Researcher: The target is a DUF317 domain-containing protein from Streptomyces: MWFETSPRHLAGRGDPRHITQALRAAGWSNHSDPDYPHVILASPDQRYALALEPENESYSKWWRISCTSDTENWYAQFGGNTPVEILAGFTDALLAPIPQTAPDVWSTLTAAGWSYTRDERGHELAEHPDGIMQLRRWNRTTSWNTGFIACALLPDSLGGQETVWEAHLGNAPHLAAAFATALVDPAPVARAEFDVPHSHLVTQKPGGRQGNDLAKQHAARLAQARAAAVRNRRTALTTQPIPSSAPAAPIAAGPRR

The starting nanobody, numbered sequentially like the target, is: QVQLQESGGGLVQAGGSLRLSCAASGNISSFDSLGWYRQAPGKEREFVAGINDFETKYADSVKGRFTISRDNAKNTVYLQMNSLKPEDTAVYYCAAVRMRMSAEYWGQGTQVTVSS

Predicted starting complex, target first:
């Protein structure tokens, strides 16, 4: 039996196929070793790589995603309790063209009621009203790396904090903005009853009663991922002139033989 | 409370090598990044080398000559400095960053002097 669960940032990991099957539908190739409990995927142009290792003892490193190209390099990682619907904001953005103007991460969060501060050193912090969920941007003068980090944190019994999940989003603002949009989306997510990290912090109500409806939603998501990948390929072709003497065959990005 | 202590500095002739160590009182695998900075007299502190879970990075002036590494079991970060030049003369600082807490931790520094 499935329940509509909110807020989504406390709904737990969900089903990893929400991510991995969508990327496969978008044409990402599978490089996994079938003898190991992992998923390794690469984008068709090889610039993106994703690793999922659910048995990693470090919960902060279950999902690892990288970009390596001549023009863009970054690395991201997501904890095992990162809700897949929030992670999907990040990974679905990989299937779309990079926007010409960087979206405003902070306005997305403040429009959803989060607070925002910037300290003297330029470090930025947005906090959800529940005091649990936060997003930071480390803007440095004394550190060699910058980036966005999202955390769901609870007080523990020893006066410290428990990390429910943590995500290092890299330094690409358009990916951080897509993640933030998914993070603040008030739509509940489907979870089994009490299949959440902290059931007393979420509202669960019967709404996903029909497994057929979930299967239809998943199929629609896969179709959307495939369509986004096709649109992204069309956009790339329209921004790259094709010589008049070129054959009708598609022109691949970069040199191909 | 995290404390960082550098060691391994000293006087060396040009072309020589030194290995700096930075011992941490806490678990270094809990930091988002670890690194080495240096400050020569009358100059601003500059980045030398950094390490995190994904990569290492180096300032252009030291690339190919210096190597950063870490030993999580010993809570220690190292800087192997080879082919030293007089321009490398500075106080070298170890630094650790925990972004989720907006926290930076710095050692007291160790002097490196490279003679002609």
């Amino acid at each position: 039996m499935w329940f509509e669960t909110s807020p989504r940032h406390l709904a737990g990991r969900g089903d990893p196929r929400h991510i991995t099957q969508a990327l496969r539908a978008a044409g990402w190739s599978n490089h996994s070793d079938p003898d190991y409990p992992h998923v390794i995927l690469a984008s068709p142009d090889q610039r993106y790589a994703l690793a999922l290792e659910p048995e990693n003892e470090s919960y902060s490193k279950w999902w690892r995603i990288s970009c390596t190209s001549d023009t863009e390099n970054w690395y991201a990682q997501f904890g095992g309790n990162t809700p897949v619907e929030i992670l999907a904001g990040f990974t679905d953005a990989l299937l779309a063209p990079i926007p010409q103007t960087a979206p405003d991460v902070w306005s997305t969060l403040t429009a959803a009621g989060w607070s925002y501060t910037r300290d003297e050193r330029g470090h930025e912090l947005a906090e959800h009203p529940d005091g649990i969920m936060q997003l930071r941007r480390w803007n440095r003068t004394t550190s060699w790396n910058t980036g966005f980090i999202a955390c769901a944190l609870l007080p523990d019994s020893l006066g410290g904090q428990e990390t429910v999940w943590e995500a290092h989003l890299g330094n690409a603002p358009h990916l951080a903005a897509a993640f933030a949009t998914a993070l603040v989306d008030p739509a509940p997510v489907a979870r089994a009853e009490f299949d959440v990290p902290h059931s007393h912090l979420v509202t669960q109500k019967p709404g996903g009663r029909q497994g057929n409806d979930l299967a239809k939603q998943h199929a629609a998501r896969l179709a959307q991922a495939r369509a986004a990948a096709v649109r992204n390929r069309r956009t790339a072709l329209t921004t790259q002139p094709i010589p008049s003497s070129a054959p009708a065959a598609p022109i691949a990005a970069g040199p191909r033989r | 409370q995290v404390q960082l202590q550098e060691s391994g500095g000293g006087l060396v002739q040009a072309g020589g090598s030194l290995r700096l160590s930075c011992a941490a009182s806490g678990n270094i695998s809990s930091f988002d990044s670890l690194g080495w900075y240096r400050q020569a007299p009358g100059k601003e502190r500059e980045f030398v080398a950094g390490i995190n879970d994904f990569e290492t990075k180096y300032a252009d002036s030291v690339k190919g000559r210096f190597t950063i590494s870490r030993d999580n079991a010993k809570n220690t970060v190292y800087l192997q400095m080879n082919s030293l030049k007089p321009e490398d003369t500075a106080v070298y600082y170890c630094a650790a960053v925990r972004m989720r807490m907006s926290a930076e931790y710095w050692g007291q520094g160790t002097q490196v002097t490279v003679s002609s």

Modeller: All structures and binding outcomes here are predictions from modelled complexes, not measurements.

Researcher: Does the nanobody with Glu55 to Gln and Arg100 to Phe retain, exceed or fall short of the starting binding?

Modeller: It is predicted to fall short. Glu55 in CDR2 rests on target Trp144, while Arg100 in CDR3 forms a salt bridge with target Glu166 and hydrogen bonds to Arg136 and Thr163. Phenylalanine cannot make that salt bridge, but the candidate has no reliable pose, and neither mutation can be singled out.

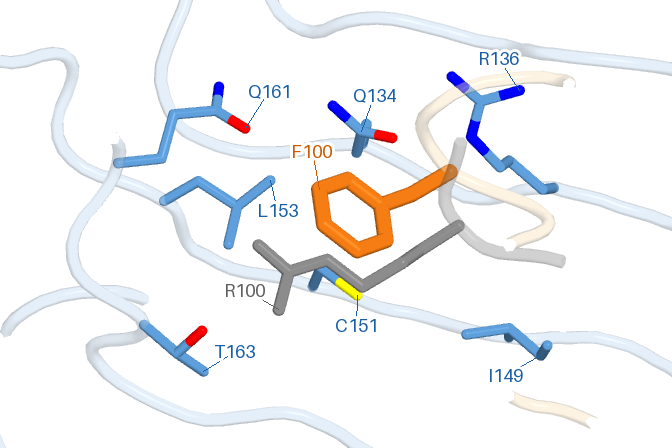
Arg100 to Phe near target Arg136, Cys151 and Thr163, with the old side chain gray, the new one orange and target residues blue. Only one of the repeated predictions is pictured each time, with dashes for its possible hydrogen bonds; some don't hold up in repeat predictions, and the text doesn't count them.

Researcher: What is the verdict on Asn52 to Tyr with Asp53 to Ser: tighter, looser or the same?

Modeller: Looser, by prediction. In CDR2, Asn52 lies against target Trp144 and Asp53 pairs with target Lys61. Added bulk or the missing charge could explain why no dependable pose emerges.

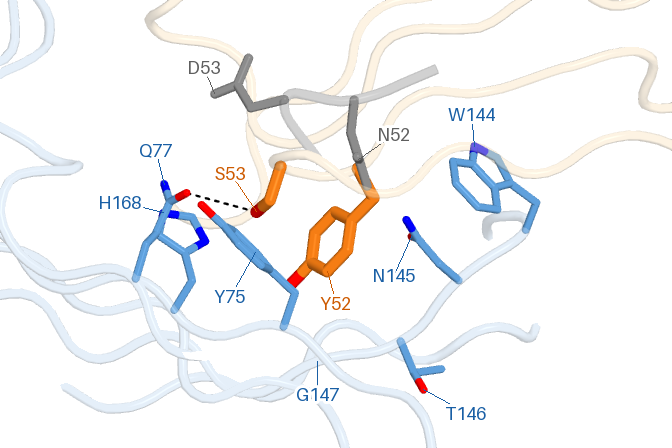
Asn52 to Tyr and Asp53 to Ser near target Tyr75, Trp144 and Asn145.

Researcher: I only have budget for improvements. Does Met99 to Phe with Met101 to Glu qualify?

Modeller: It qualifies; predicted binding goes up. In CDR3, Phe99 keeps methionine's contacts with target Trp138, Asn145 and Ile149 and adds Thr146. Met101 only grazes target Arg136, and Glu101 finds no steady partner. The binder's Asp32 and Ser33 also gain hydrogen bonds. The ring may fill this patch better, though its effect is not isolated. Both mutations enter the parent sequence.

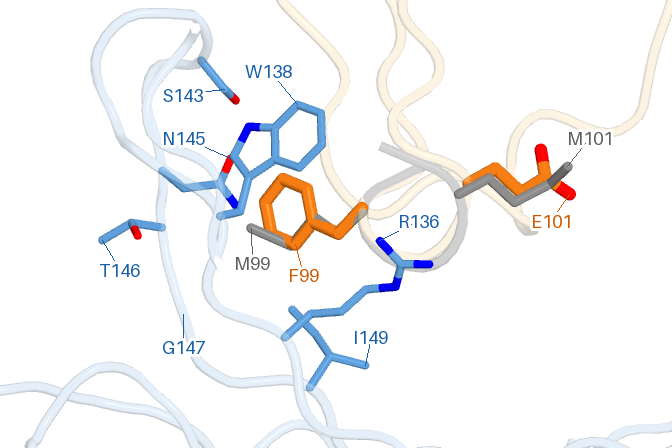
Met99 to Phe and Met101 to Glu near target Trp138, Thr146 and Ile149.

Researcher: Does Leu34 to Met with Asn52 to Ile strengthen binding?

Modeller: No, predicted binding gets much weaker. Both parent residues touch target Trp144, Leu34 in CDR1 through a backbone hydrogen bond and Asn52 through packing. Branched, nonpolar isoleucine may fit poorly, or methionine may disturb the backbone, but the pose is too uncertain to tell.

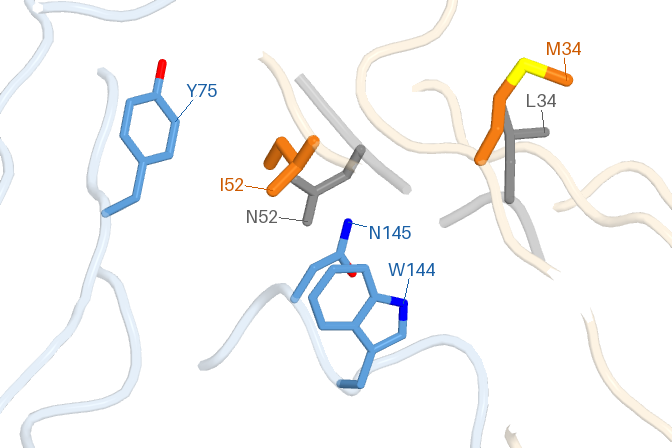
Leu34 to Met and Asn52 to Ile near target Tyr75, Trp144 and Asn145.

Researcher: Does Ser102 to Pro reduce affinity?

Modeller: No, it raises predicted affinity. Ser102 in CDR3 only brushes the target, whereas proline packs against target His123 and Trp138 and may stiffen the loop. The binder shifts, losing some CDR1 hydrogen bonds but bringing its Tyr37, Asn52 and Phe54 against target Thr142, Tyr75 and Arg64, respectively. Pro102 is carried forward.

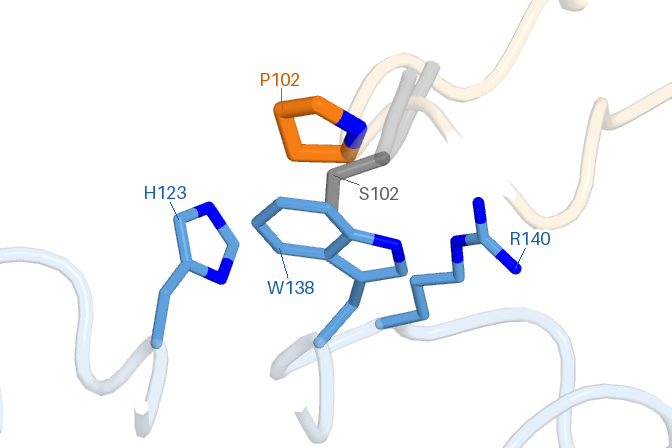
Ser102 to Pro near target His123, Trp138 and Arg140, with the old binder laid onto the new pose.

Researcher: How does Asn52 to Asp with Phe99 to Leu compare with the parent sequence?

Modeller: Its computed binding falls short. Asp52 keeps target Trp144 but loses Tyr75. Leu99 retains target His168 and a backbone hydrogen bond to Trp138, but gives up Gln77 and Ile149. Both positions lose packing, so either could contribute.

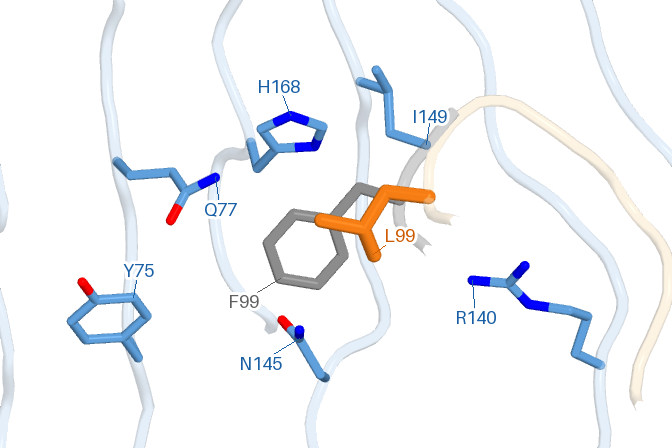
Phe99 to Leu near target Gln77, Ile149 and His168.

Researcher: Tighter, looser or the same for Phe99 to Arg with Pro102 to Ser?

Modeller: Much looser in the prediction, with no trustworthy pose. Serine undoes the proline that packs on target His123 and Trp138, and arginine puts a flexible, charged chain where a ring meets target Ile149 and His168. Both losses plausibly matter.

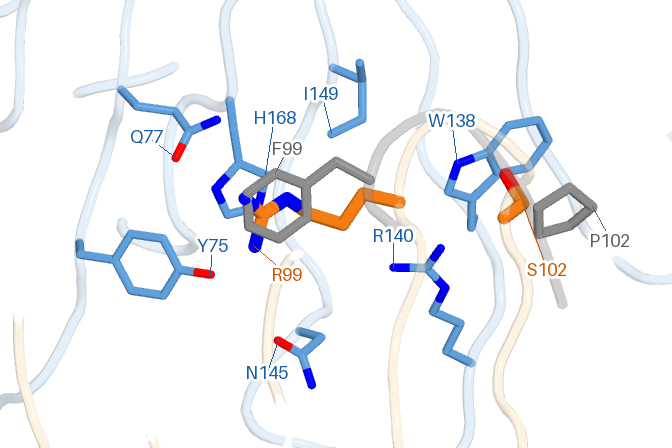
Phe99 to Arg and Pro102 to Ser, laid onto the parent pose near target Trp138, Ile149 and His168.

Researcher: Does Glu55 to Gln alone earn a place in my budget?

Modeller: It doesn't; predicted binding is about flat. Glutamine lies against target Tyr75 as glutamate does, though binder Ser33 loses its hydrogen bond to target Asn145. The charge seems dispensable in this pose. The parent keeps Glu55.

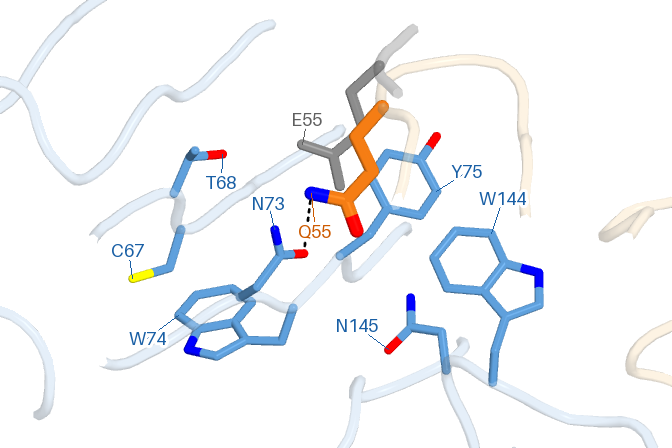
Glu55 to Gln near target Asn73, Tyr75 and Trp144.

Researcher: Does Asn52 to Asp on its own strengthen binding?

Modeller: No, modelled binding gets far weaker. Aspartate keeps target Trp144 and gains a hydrogen bond to Asn145, but leaves Tyr75. The pose shifts, and binder Lys57 and Phe99 lose contacts while Phe54 and Arg100 gain others. A charge beside these aromatic rings may be costly. The contacts don't explain why the drop is milder with Leu99 present.

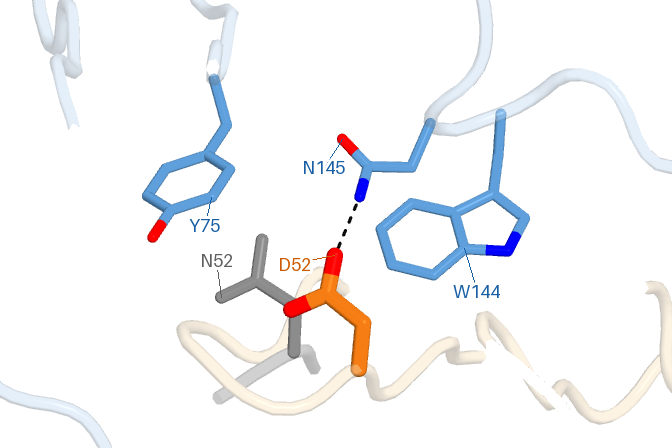
Asn52 to Asp near target Tyr75, Trp144 and Asn145.

Researcher: Does Val97 to Ser with Arg100 to Phe reduce affinity?

Modeller: No, predicted affinity rises. In CDR3, position 97 gives up packing on target Arg140 and Asn145, and position 100 loses its salt bridge to Glu166. The binder repositions, and Phe100 nestles among target Tyr75, Asn145 to Gly147 and His168 to Gly170, its backbone hydrogen bonding to Ser143 and Asn145. CDR1 also engages target Lys61.

The two target glycines probably leave room for a flat ring. Still, Phe100 fares poorly alongside Gln55 in the starting sequence, so context matters, and Ser97 may contribute. Both mutations join the parent.

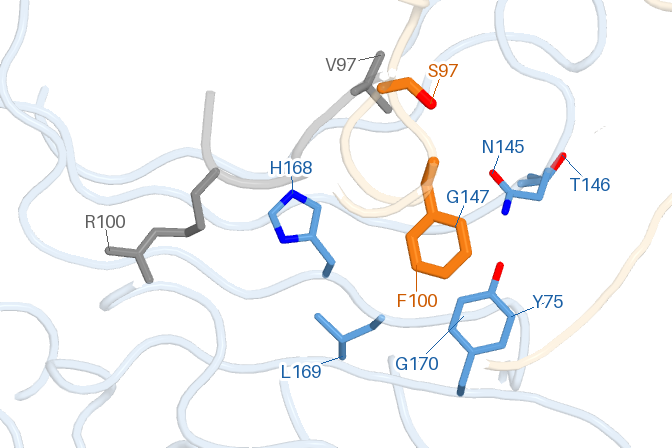
Val97 to Ser and Arg100 to Phe near target Tyr75, Gly147 and His168, with the old binder laid onto the new pose.

Researcher: Does Gly50 to Tyr with Phe100 to Tyr match, beat or trail the parent?

Modeller: It is predicted to trail far behind, without a credible pose. Gly50 in CDR2 just skims target Trp144 and may have no room for a ring. Phe100 is closely surrounded, so an added hydroxyl could also be hard to accommodate.

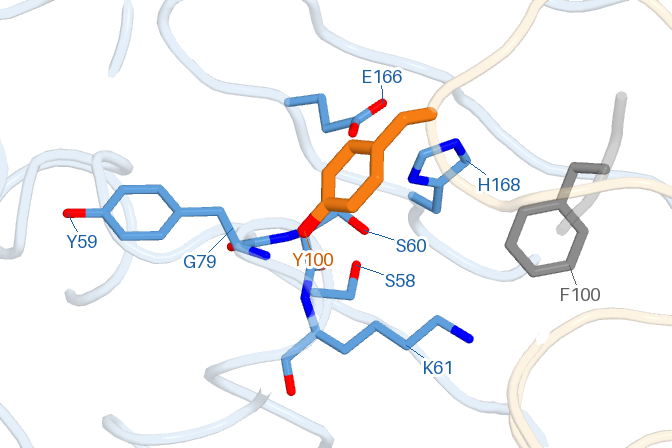
Phe100 to Tyr, laid onto the parent pose, with target Lys61, Glu166 and His168.

Researcher: Your verdict on Phe31 to Trp with Gly50 to Asn?

Modeller: Far looser, as computed, and the placement is unresolved. Phe31 in CDR1 bonds to target Lys61 through its backbone, which a larger ring might displace. Both replacements of Gly50 accompany large drops, suggesting limited space near target Trp144, though neither comes alone.

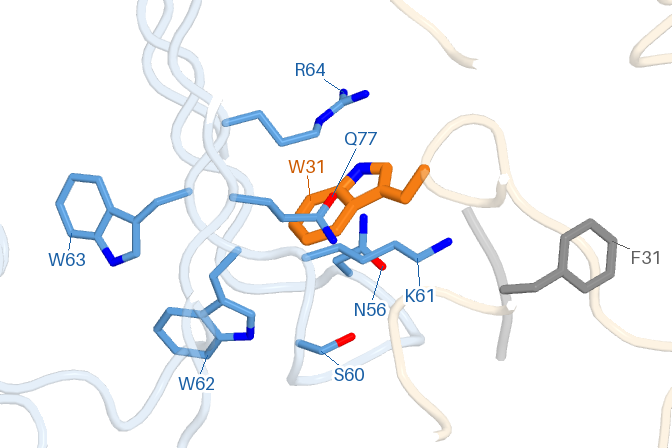
Phe31 to Trp, laid onto the parent pose near target Ser60, Lys61 and Arg64.

Researcher: Is Ile28 to Leu with Glu55 to Gln worth paying for?

Modeller: It isn't; predicted binding drops sharply, leaving no reliable pose. Ile28 in CDR1 hardly reaches target Lys61. Glu55 now hydrogen bonds to target Tyr75 and Asn145, so glutamine, tolerated in the earlier pose, may suit this one less. Leucine could instead be altering CDR1's shape.

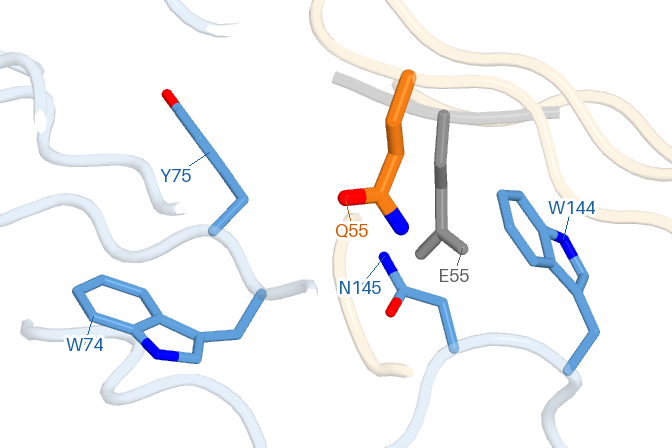
Glu55 to Gln near target Tyr75, Trp144 and Asn145.

Researcher: Does Ile51 to Val with Glu101 to Leu strengthen binding?

Modeller: No, it is expected to be much weaker, with no settled pose. Ile51 in CDR2 makes little contact with target Trp144. Glu101, despite the like charge of target Glu166 nearby, now packs on Ile149 and hydrogen bonds to His168. Leucine's side chain cannot make such a bond, though valine may share the blame.

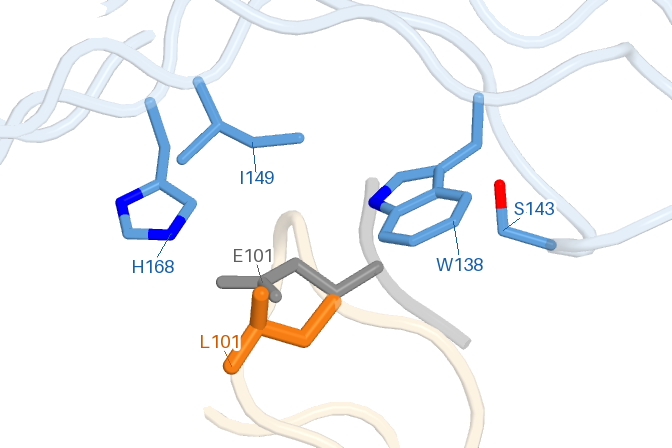
Glu101 to Leu, laid onto the parent pose near target Trp138, Ile149 and His168.

Researcher: Does Phe99 to Tyr with Phe100 to Ser reduce affinity?

Modeller: Yes, predicted affinity falls greatly. Tyr99 keeps target His168 and gains a hydrogen bond to Tyr75, but Ser100 merely grazes Trp138. The binder shifts and CDR1 lets go of target Lys61, which binder Asp53 picks up. Losing Phe100's extensive packing is the likeliest cause, although it is not isolated.

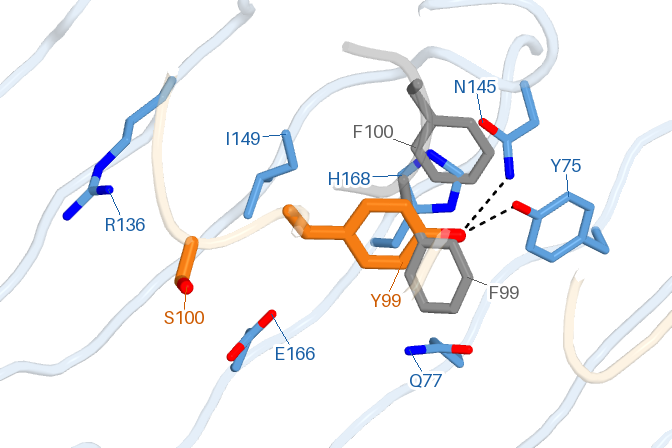
Phe99 to Tyr and Phe100 to Ser near target Tyr75, Asn145 and His168, with the old binder laid onto the new pose.

Researcher: Does Phe31 to Leu with Asn52 to Gln retain, exceed or fall short of the parent's binding?

Modeller: It falls far short in the prediction and has no convincing pose. Asn52 hydrogen bonds to target Tyr75, and the longer glutamine may overshoot. Leucine could still make Phe31's backbone bond to target Lys61, but might support CDR1 differently.

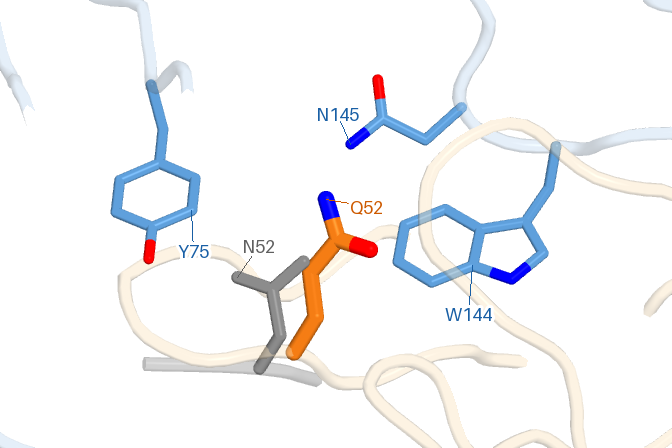
Asn52 to Gln near target Tyr75, Trp144 and Asn145.

Researcher: Which design comes out best overall?

Modeller: The one carrying Val97 to Ser, Met99 to Phe, Arg100 to Phe, Met101 to Glu and Ser102 to Pro, all in CDR3. It is predicted to bind far better than the start, with a confidently modelled interface: QVQLQESGGGLVQAGGSLRLSCAASGNISSFDSLGWYRQAPGKEREFVAGINDFETKYADSVKGRFTISRDNAKNTVYLQMNSLKPEDTAVYYCAASRFFEPAEYWGQGTQVTVSS

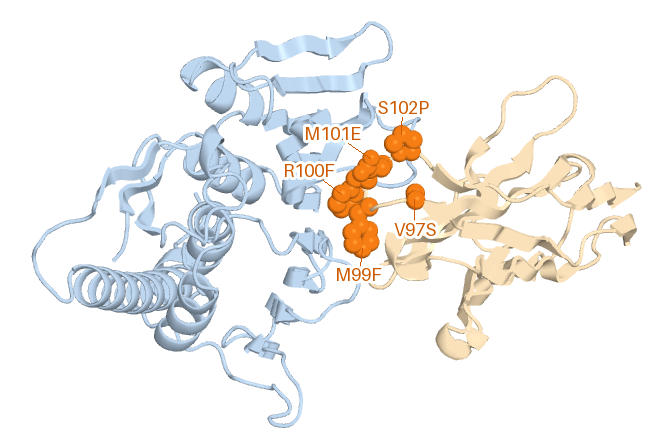
The final complex, with the target pale blue, the binder pale orange and side chains that differ from the start as orange spheres.

Researcher: What does this target want from a binder?

Modeller: The predictions favor an aromatic centre in CDR3: Phe100 between target Tyr75 and the Gly147 and Gly170 loops, and Phe99 against Tyr75, Gln77 and His168. Beside them, they favor a hydrogen-bonding Glu101 at target His168 and a rigid Pro102 on Trp138.

Around that centre, binder Ser33, Phe47, Glu55 and Lys57 pack on target Trp144, while Phe54 and a short, neutral Asn52 engage Tyr75. Binder Asp32, Asp53 and Arg98 form salt bridges with target Lys61, Arg64 and Glu166, respectively.

The predictions discourage a charge at binder position 52 and reverting Pro102 to serine. Less firmly, since those mutations come in pairs, they discourage other replacements of Asn52, enlarging Gly50, altering Phe31, making Glu101 nonpolar, or swapping out the phenylalanines at 99 and 100.